# Designing a minibinder for an Rrf2 family regulator

The target is an Rrf2 family transcriptional regulator from a Bacillota bacterium.

Target sequence: MQTEGGRMFKVSTKLRYGLRFLADLALYGNEGVISTKEVALRQHVSNNYLRQLVMQLSKEKIIGSARGKHGGVFLLKKPEEITLYDLYVLFEGKVQVVDCVDEHFTCDFDISLCTTRNLWIDLNRHIVEYLKKTTLKTILEEKGE

Starting binder sequence: PLTLEEFERLFDDEKKFEKHRAAWDVYKEENGPDASVRDFLEFMAEVNIGNKDYFERLLKELQ

Backbone model:
């Protein structure tokens, strides 16, 4: 995770669509179980892309999948239990603003002389704290009614 | 535990019954043998913020 991709912290398309998907389930699931086709149409994403999100979210028990002709998906966790941190880690992995916040990173520069490493560690911690305190419920309440 | 017939009576068509029966089976598997249909409906009311009234109505009919 550290060296291939996601070297820089960012909000990916997968995280954005994962959040929109979960919000859709909470807001528009009139009978609580929604076909993935219906969500895909409303969210303007391909059925294949949405199925990949469903697979990851189901594996983590964030959603359930009811099989059958009239089946669909539904939330298995309360909105206040679904943190942005858990979703970020699920889709992106470790929160890392720069390499030097990683305890396993070997820096060519002498750490005892580095004047900025602690700044980045502190920034990274603030980002993690924000992600952990922000939940699906937080997002839905800011949307309003 | 609640009988299947009592659960079925909460829904006015077969499509809704099948949908919710399938979801109840998943919920029960994840929450253990002590989970009740009332627990399931209360949970569904909490997670479906946009339509709490639907599940709250079902809860009233479960008496």
């Amino acid at each position: 995770m550290q060296t291939e991709g996601g070297r820089m912290f960012k909000v990916s398309t997968k995280l954005r669509y994962g959040l929109r998907f979960l919000a859709d389930l909470a807001l528009y699931g009139n009978e609580g179980v929604i076909s993935t086709k219906e969500v895909a149409l409303r969210q303007h994403v391909s059925n294949n892309y949405l199925r990949q999100l469903v697979m990851q979210l189901s594996k983590e028990k964030i959603i359930g999948s009811a099989r059958g002709k009239h089946g669909g998906v539904f939330l298995l966790k309360k909105p206040e239990e679904i943190t942005l941190y858990d979703l970020y880690v699920l889709f992106e992995g470790k929160v890392q603003v720069v390499d030097c916040v990683d305890e396993h990173f070997t820096c060519d520069f002498d750490i005892s002389l580095c004047t900025t490493r602690n700044l980045w560690i502190d920034l990274n911690r603030h980002i993690v704290e924000y992600l952990k305190k922000t939940t699906l419920k937080t997002i839905l309440e800011e949307k309003g009614e | 535990p609640l009988t299947l017939e009592e659960f079925e009576r909460l829904f006015d068509d077969e499509k809704k019954f099948e949908k919710h029966r399938a979801a109840w089976d998943v919920y029960k598997e994840e929450n253990g043998p002590d989970a009740s249909v009332r627990d399931f409906l209360e949970f569904m009311a909490e997670v479906n913020i946009g339509n709490k009234d639907y599940f709250e109505r079902l809860l009233k009919e479960l008496q």

All structures and binding outcomes here are computed predictions, not measurements.

## Helices 2 and 3 and the adjoining loop

What happens when the starting binder, the first incumbent, receives Lys15Tyr and Lys19Gly in helix 2 and Gly50Val in the loop after helix 3?

The modelled interaction gets much weaker, and the candidate cannot be placed reliably. In the incumbent, Lys15 touches target His70, Lys19 forms a salt bridge with target Glu31, and Gly50 shares a backbone hydrogen bond with target Ala26. Glycine may loosen the helix and valine may strain the loop, but their effects cannot be separated.

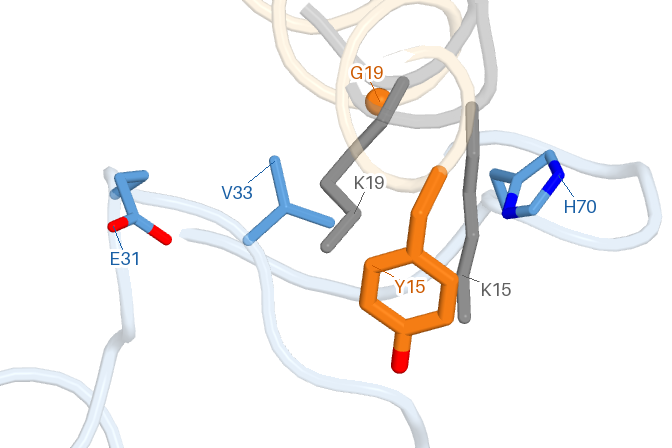
Lys19Gly and Lys15Tyr, with old side chains gray, new ones orange, and target Glu31, Val33 and His70 blue. Each close-up shows one of several predicted models, with close polar atoms joined by dashes; the text goes by what most predictions agree on, which may be fewer bonds.

How does the binder fare with Glu30Lys in helix 2 plus Glu46Lys and Val47Leu in helix 3?

This set is predicted to be severely damaging, leaving no dependable pose. Binder Glu30 and Glu46 originally pair with target Lys61 and Lys78, so reversing their charges probably turns attraction into repulsion. Leucine may also fit poorly where valine meets target Leu75, Lys78 and Pro79.

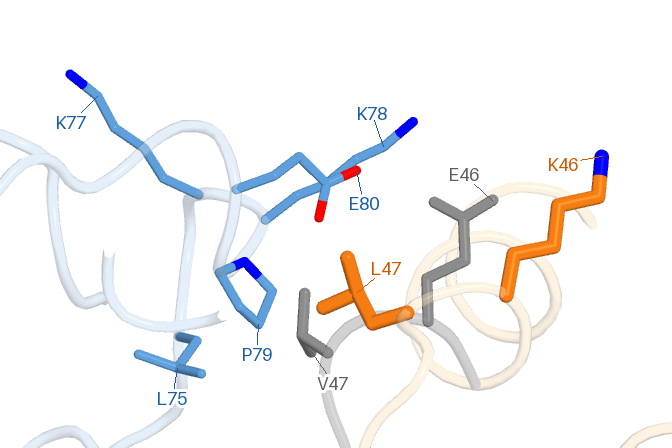
Val47Leu and Glu46Lys, laid onto the incumbent's pose beside target Leu75, Lys78 and Pro79.

What does Lys28Leu, in helix 2, do alone?

It is predicted to be damaging, and the binder's placement becomes uncertain. Binder Lys28 has no consistent contact with the target, so the contacts do not explain this result.

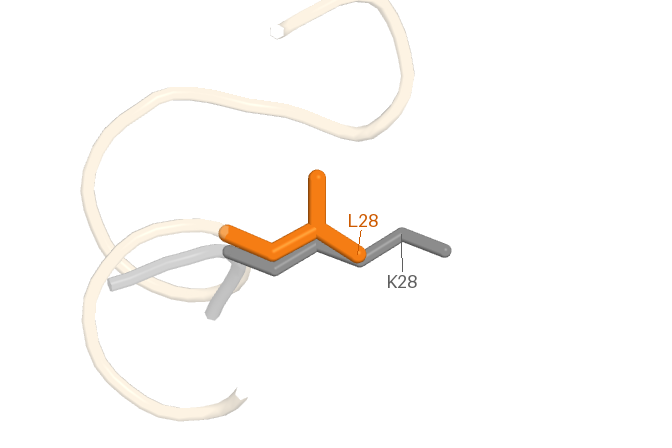
Lys28Leu, with no target residue near enough to draw.

What follows from Lys15Ser and Glu18Val in helix 2, with Asn51Pro in the loop?

The mutations are predicted to be tolerated without gain, so the incumbent stays. Binder Ser15 lets go of target His70 while Val18 settles against it, perhaps compensating. Proline keeps the loop's contact with target Asn30. Binder Lys19 trades its salt bridge for a backbone hydrogen bond with target Val33.

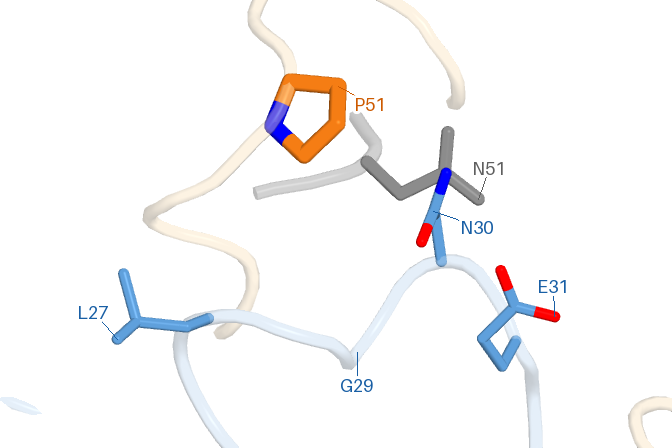
Asn51Pro beside target Leu27, Gly29, Asn30 and Glu31.

How do Glu18Leu and Ala23Gln in helix 2 combine with Phe43Leu in helix 3?

The modelled interaction gets weaker. Binder Leu18 rests on target His70, and Gln23 adds a hydrogen bond to the backbone of target Gly32. However, where phenylalanine spans target Leu75, Leu76 and Lys77, binder Leu43 reaches only Leu76. Losing the broad ring, or crowding position 23, may outweigh the gains.

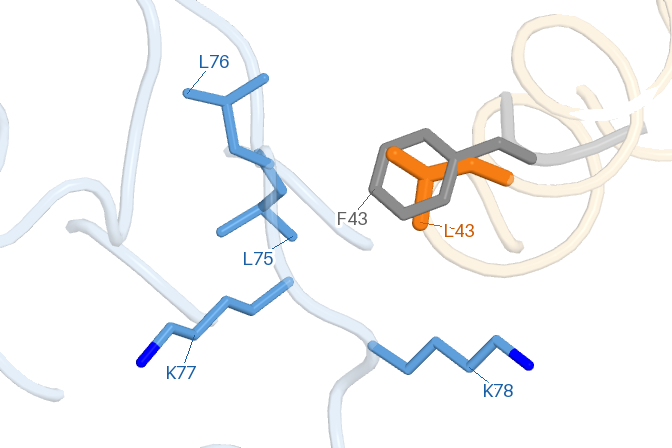
Phe43Leu against the target stretch from Leu75 to Lys78.

What is the effect of Lys19Glu in helix 2?

The reversal is predicted to be damaging, and no reliable pose emerges. The original lysine lies against target Val33 and pairs with target Glu31. An earlier candidate loses that salt bridge at no net cost, so repulsion between the glutamates is a likelier cause than the missing bridge alone.

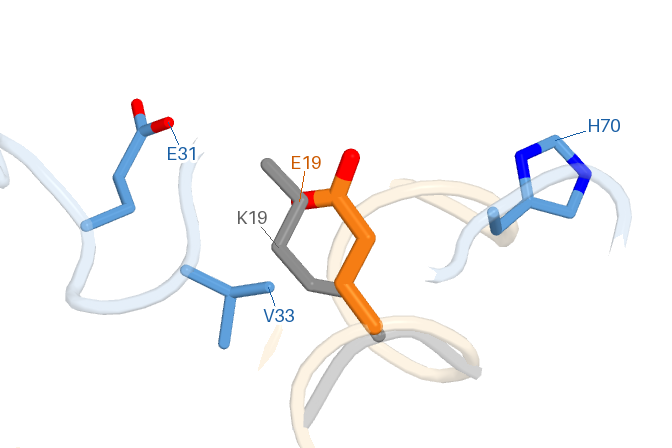
Lys19Glu near target Glu31, Val33 and His70.

What if Glu30Arg in helix 2 accompanies Met44Arg and Val47Leu in helix 3?

The modelled interaction becomes far weaker, with no trustworthy placement. Binder Arg30 would bring positive charge toward target Lys61, while Arg44 would put a charge where methionine covers target Gly32 and Phe74. Either could be costly, as could the larger leucine.

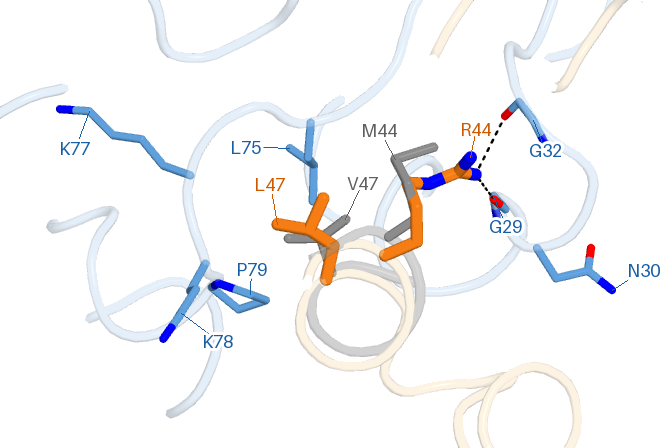
Val47Leu and Met44Arg, with target Gly32, Leu75, Lys78 and Pro79.

## Helix 4 and the binder's aromatic side chains

What comes of Phe55Tyr in helix 4?

It is predicted to be highly advantageous, and this candidate becomes the incumbent. Phenylalanine simply rests on target Glu31 and Gly32, whereas tyrosine touches target Asn30 and hydrogen-bonds to the backbone of target Gly29. The added hydroxyl probably suits this loop's accessible polar backbone. Helix 2 adjusts too: binder Lys19 and His20 gain hydrogen bonds to the backbones of target Val33 and Gly32, respectively.

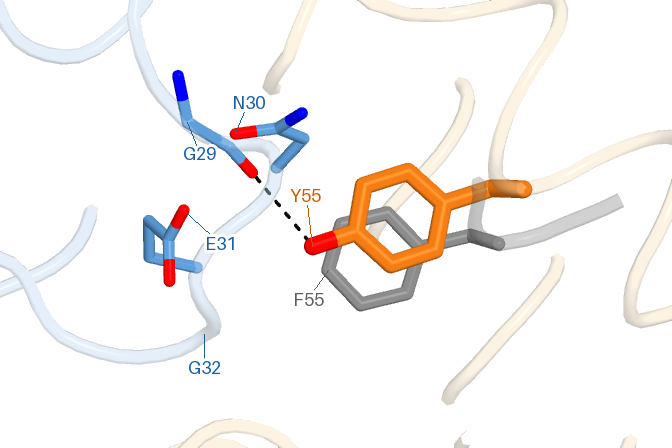
Phe55Tyr beside the target loop from Gly29 to Gly32.

How does this incumbent respond to Phe43His in helix 3?

The modelled interaction gets much weaker. Histidine keeps the contact with target Leu76 and exchanges packing against target Leu75 for a hydrogen bond to its backbone. Meanwhile, binder Lys19 and His20 lose their newly gained hydrogen bonds, suggesting that in this background the local bond comes at the expense of helix 2's fit.

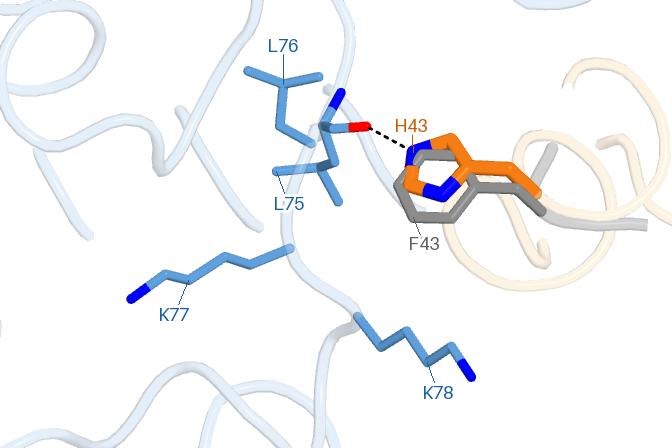
Phe43His with target Leu75, Leu76, Lys77 and Lys78.

Where does His20Asn, in helix 2, lead?

This mutation is predicted to be damaging. Histidine lies against target Glu31 and Gly32 and bonds to the latter's backbone, while asparagine only grazes them, probably for lack of bulk and reach. Binder Asn48 and Tyr55 also lose their hydrogen bonds to target Gly29, although the tyrosine finds target Gly32 instead.

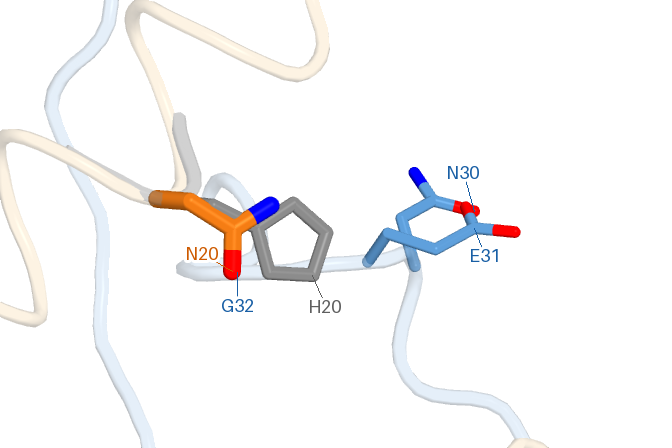
His20Asn next to target Asn30, Glu31 and Gly32.

## The loop after helix 3 and its surroundings

What results from Lys16Val in helix 2, Val47Ala in helix 3 and Asn51Ala in the loop?

Together they are predicted to be strongly damaging. Binder Val16 gains contact with target Glu31, but Ala47 retains only target Leu75, and Ala51 gives up a hydrogen bond to the backbone of target Leu27. Binder Lys19 and His20 again lose their bonds to target Val33 and Gly32. That rearrangement may matter, though no single mutation can be blamed.

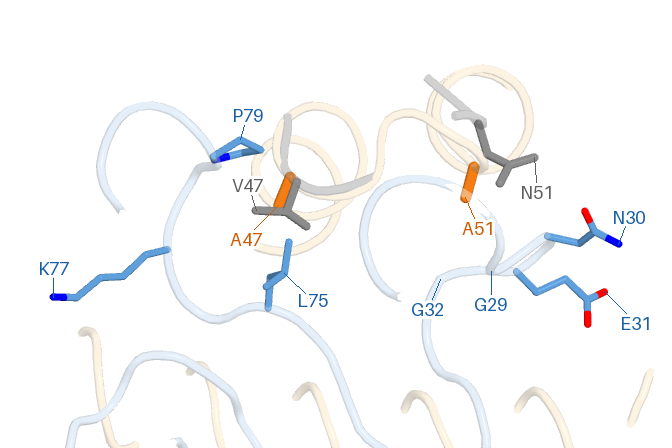
Val47Ala and Asn51Ala, with target Asn30, Glu31, Leu75 and Pro79.

How does Asn48Asp in the loop turn out?

The modelled interaction is far weaker, and the pose is no longer dependable. Binder Asn48 hydrogen-bonds to the backbone of target Gly29. Aspartate has nearly the same shape but lacks the amide donor, and probably sets a negative charge against backbone oxygen.

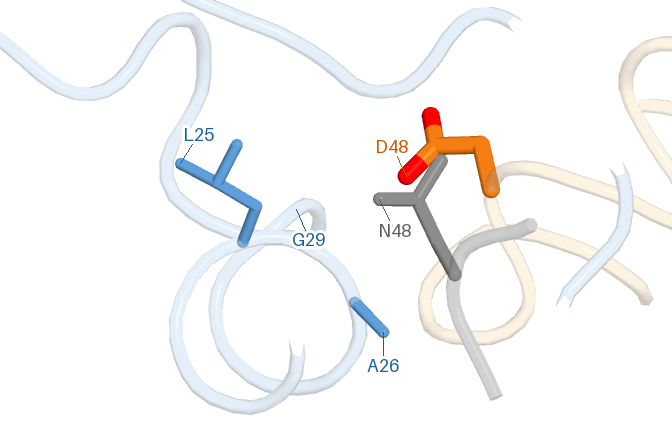
Asn48Asp near target Leu25, Ala26 and Gly29.

## Across the binder's helical face

What do Lys15Arg and Glu30Asn in helix 2 do together with Phe43His in helix 3?

The modelled interaction gets stronger, and all three pass into a new incumbent. Binder Arg15 forms a salt bridge with target Glu31, where lysine only brushed target His70. Binder Asn30 replaces the salt bridge to target Lys61 with a hydrogen bond. Binder His43 again bonds to the backbone of target Leu75, now without helix 2's earlier losses, so its value appears to depend on its companions.

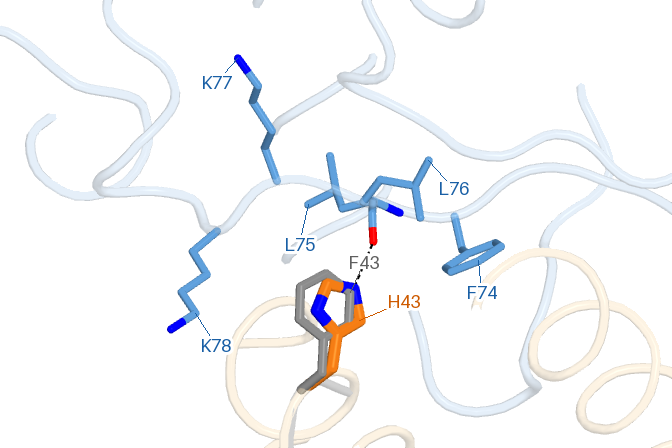
Phe43His alongside the target segment from Phe74 to Lys78.

What happens when Val47Ala and Asn51Ala come with Tyr54His in helix 4?

This combination is predicted to be advantageous and becomes the incumbent. The alanines again shed contacts, keeping target Leu75 and Asn30. Binder His54 adds a hydrogen bond to the backbone of target Asn30, which tyrosine merely touched. Binder Tyr27 and His43 also reach target Phe74 and Lys77, respectively. Smaller side chains may let the helices settle differently, but no mutation earns sole credit.

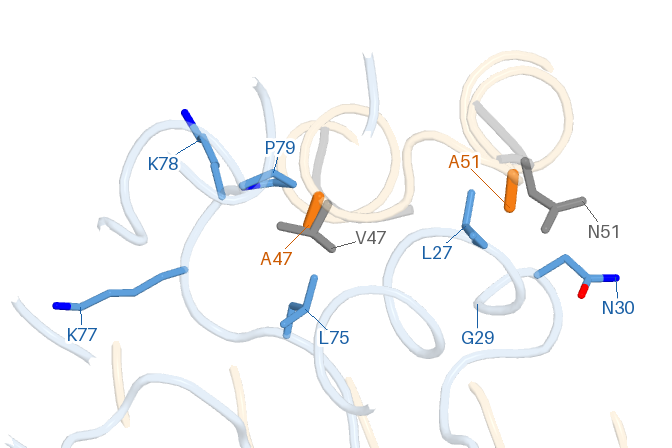
Val47Ala and Asn51Ala amid target Leu27, Asn30, Leu75 and Pro79.

What difference does Glu18Thr make in helix 2?

The modelled interaction is essentially unchanged, and the incumbent stays. Both side chains lean on target His70, suggesting that this contact does not need a negative charge.

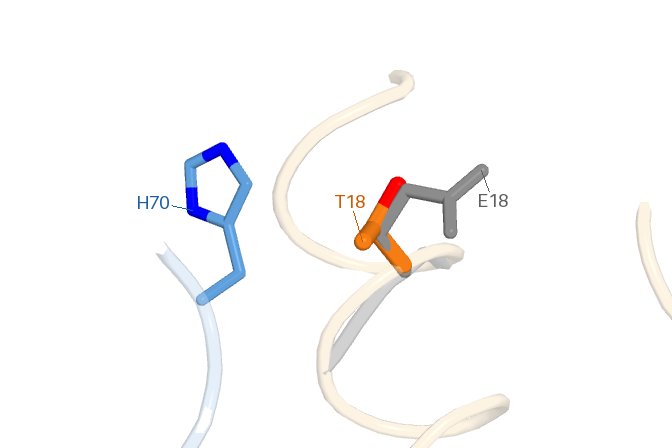
Glu18Thr beside target His70.

## The loop's nonpolar contact and the neighbouring helices

How does Ile49Leu in the loop compare?

It is predicted to be tolerated, but is not carried forward. Leucine preserves the backbone hydrogen bond with target Ala26 and the packing against target Pro79 and Leu140, and also reaches target Lys137. Either aliphatic shape seems to suit this patch.

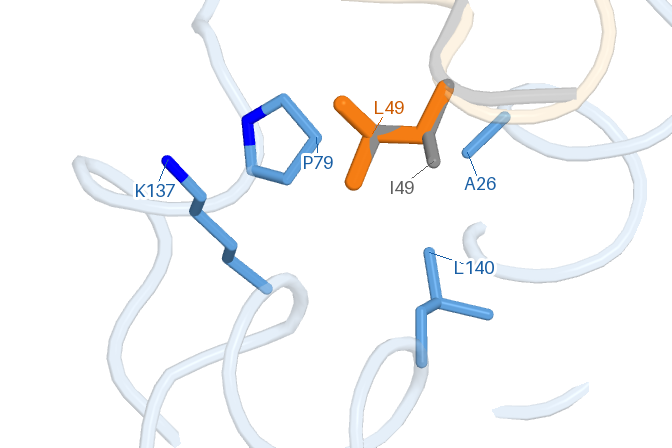
Ile49Leu with target Ala26, Pro79, Lys137 and Leu140.

What about Tyr27Arg in helix 2, Met44Phe in helix 3 and Ile49Phe in the loop?

A much weaker modelled interaction results. Binder Arg27 and Phe44 still touch target Phe74, but Phe49 loses target Pro79 and reaches target Glu141. Binder His43 and Ala47 part from target Lys77 and Leu75, respectively, so the bulky new rings may be displacing helix 3.

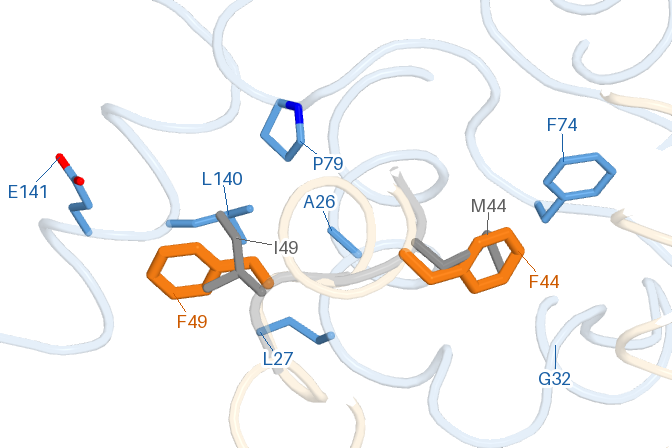
Ile49Phe and Met44Phe among target Phe74, Pro79, Leu140 and Glu141.

How does a candidate with His20Asn and Asn30Ala in helix 2 and Glu46Asp in helix 3 perform?

These mutations are predicted to be damaging. Binder Asp46 keeps the salt bridge with target Lys78, but Ala30 loses the hydrogen bond to target Lys61, and Asn20 again scarcely reaches target Glu31 and Gly32. The helix 2 changes are plausible causes, since His20Asn is also unfavourable alone in an earlier incumbent.

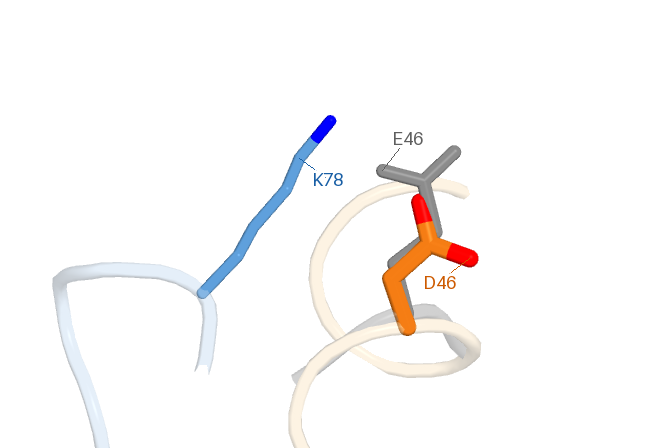
Glu46Asp beside target Lys78.

What is the outcome of Arg15Leu and Ala23Leu in helix 2 with Ala47Leu in helix 3?

The modelled interaction gets far weaker. Binder Leu15 still touches target His70, Leu23 adds target Val33, and Leu47 adds target Lys77 and Lys78. Yet binder Val26 leaves target Gly64, and Lys19 switches its salt bridge from target Glu31 to Glu38. Replacing the alanines may wedge the helices out of position despite the added contacts.

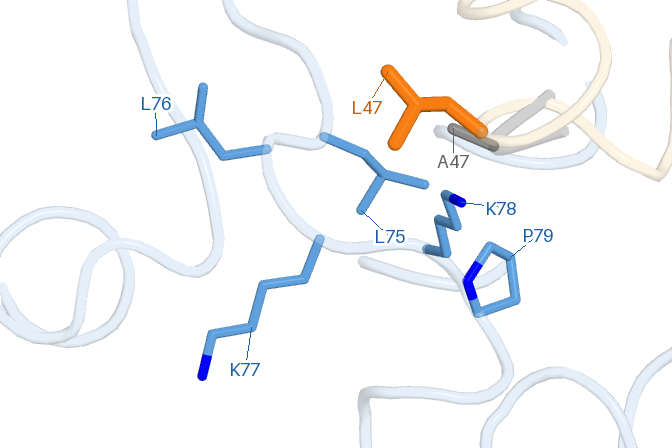
Ala47Leu against the target stretch from Leu75 to Pro79.

## The whole interface

The best design carries Lys15Arg, Glu30Asn, Phe43His, Val47Ala, Asn51Ala, Tyr54His and Phe55Tyr. Its pose is confidently predicted, and its modelled interaction is much stronger than the starting binder's.

Final sequence: PLTLEEFERLFDDERKFEKHRAAWDVYKENNGPDASVRDFLEHMAEANIGAKDHYERLLKELQ

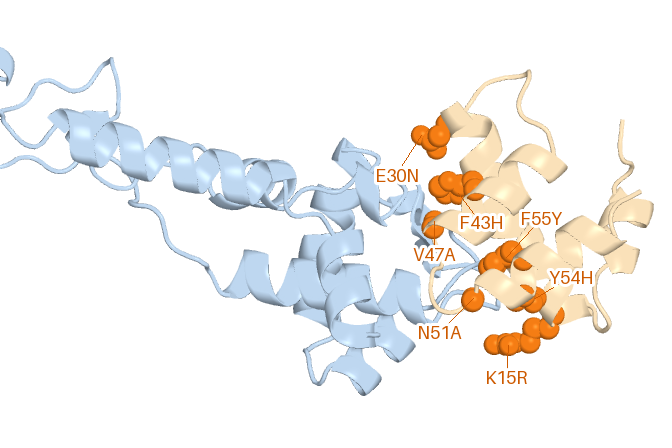
The final complex, with the target pale blue, the binder pale orange and side chains that differ from the start as orange spheres.

The predictions favour hydrogen bonds to the target backbone from Ala26 to Gly32. Binder Tyr55 is the clearest gain, bonding to target Gly29 and Gly32 in the final design. Binder His54 bonds to target Asn30, and the backbones of binder Ile49 and Gly50 hold target Ala26. Nearby, binder His20 is preferred over asparagine, and neutral Asn48 over aspartate.

For packing, the predictions favour a moderate fit: binder Ala23, Val26, Tyr27 and Met44 around target Phe74, a small residue at binder position 47 against target Leu75, and isoleucine or leucine at position 49. Binder position 43 appears to suit a ring against target Leu76, with histidine succeeding only alongside other mutations.

The favoured polar pairs put binder Lys19 by target Glu31, binder Glu46 by target Lys78, and glutamate or asparagine at binder position 30 by target Lys61. The predictions argue against acidic residues at binder positions 19 and 48. Less certainly, because these changes come only in combinations, they discourage positive charge at positions 30, 44 and 46, and extra bulk at positions 23, 44, 47, 49 and 50.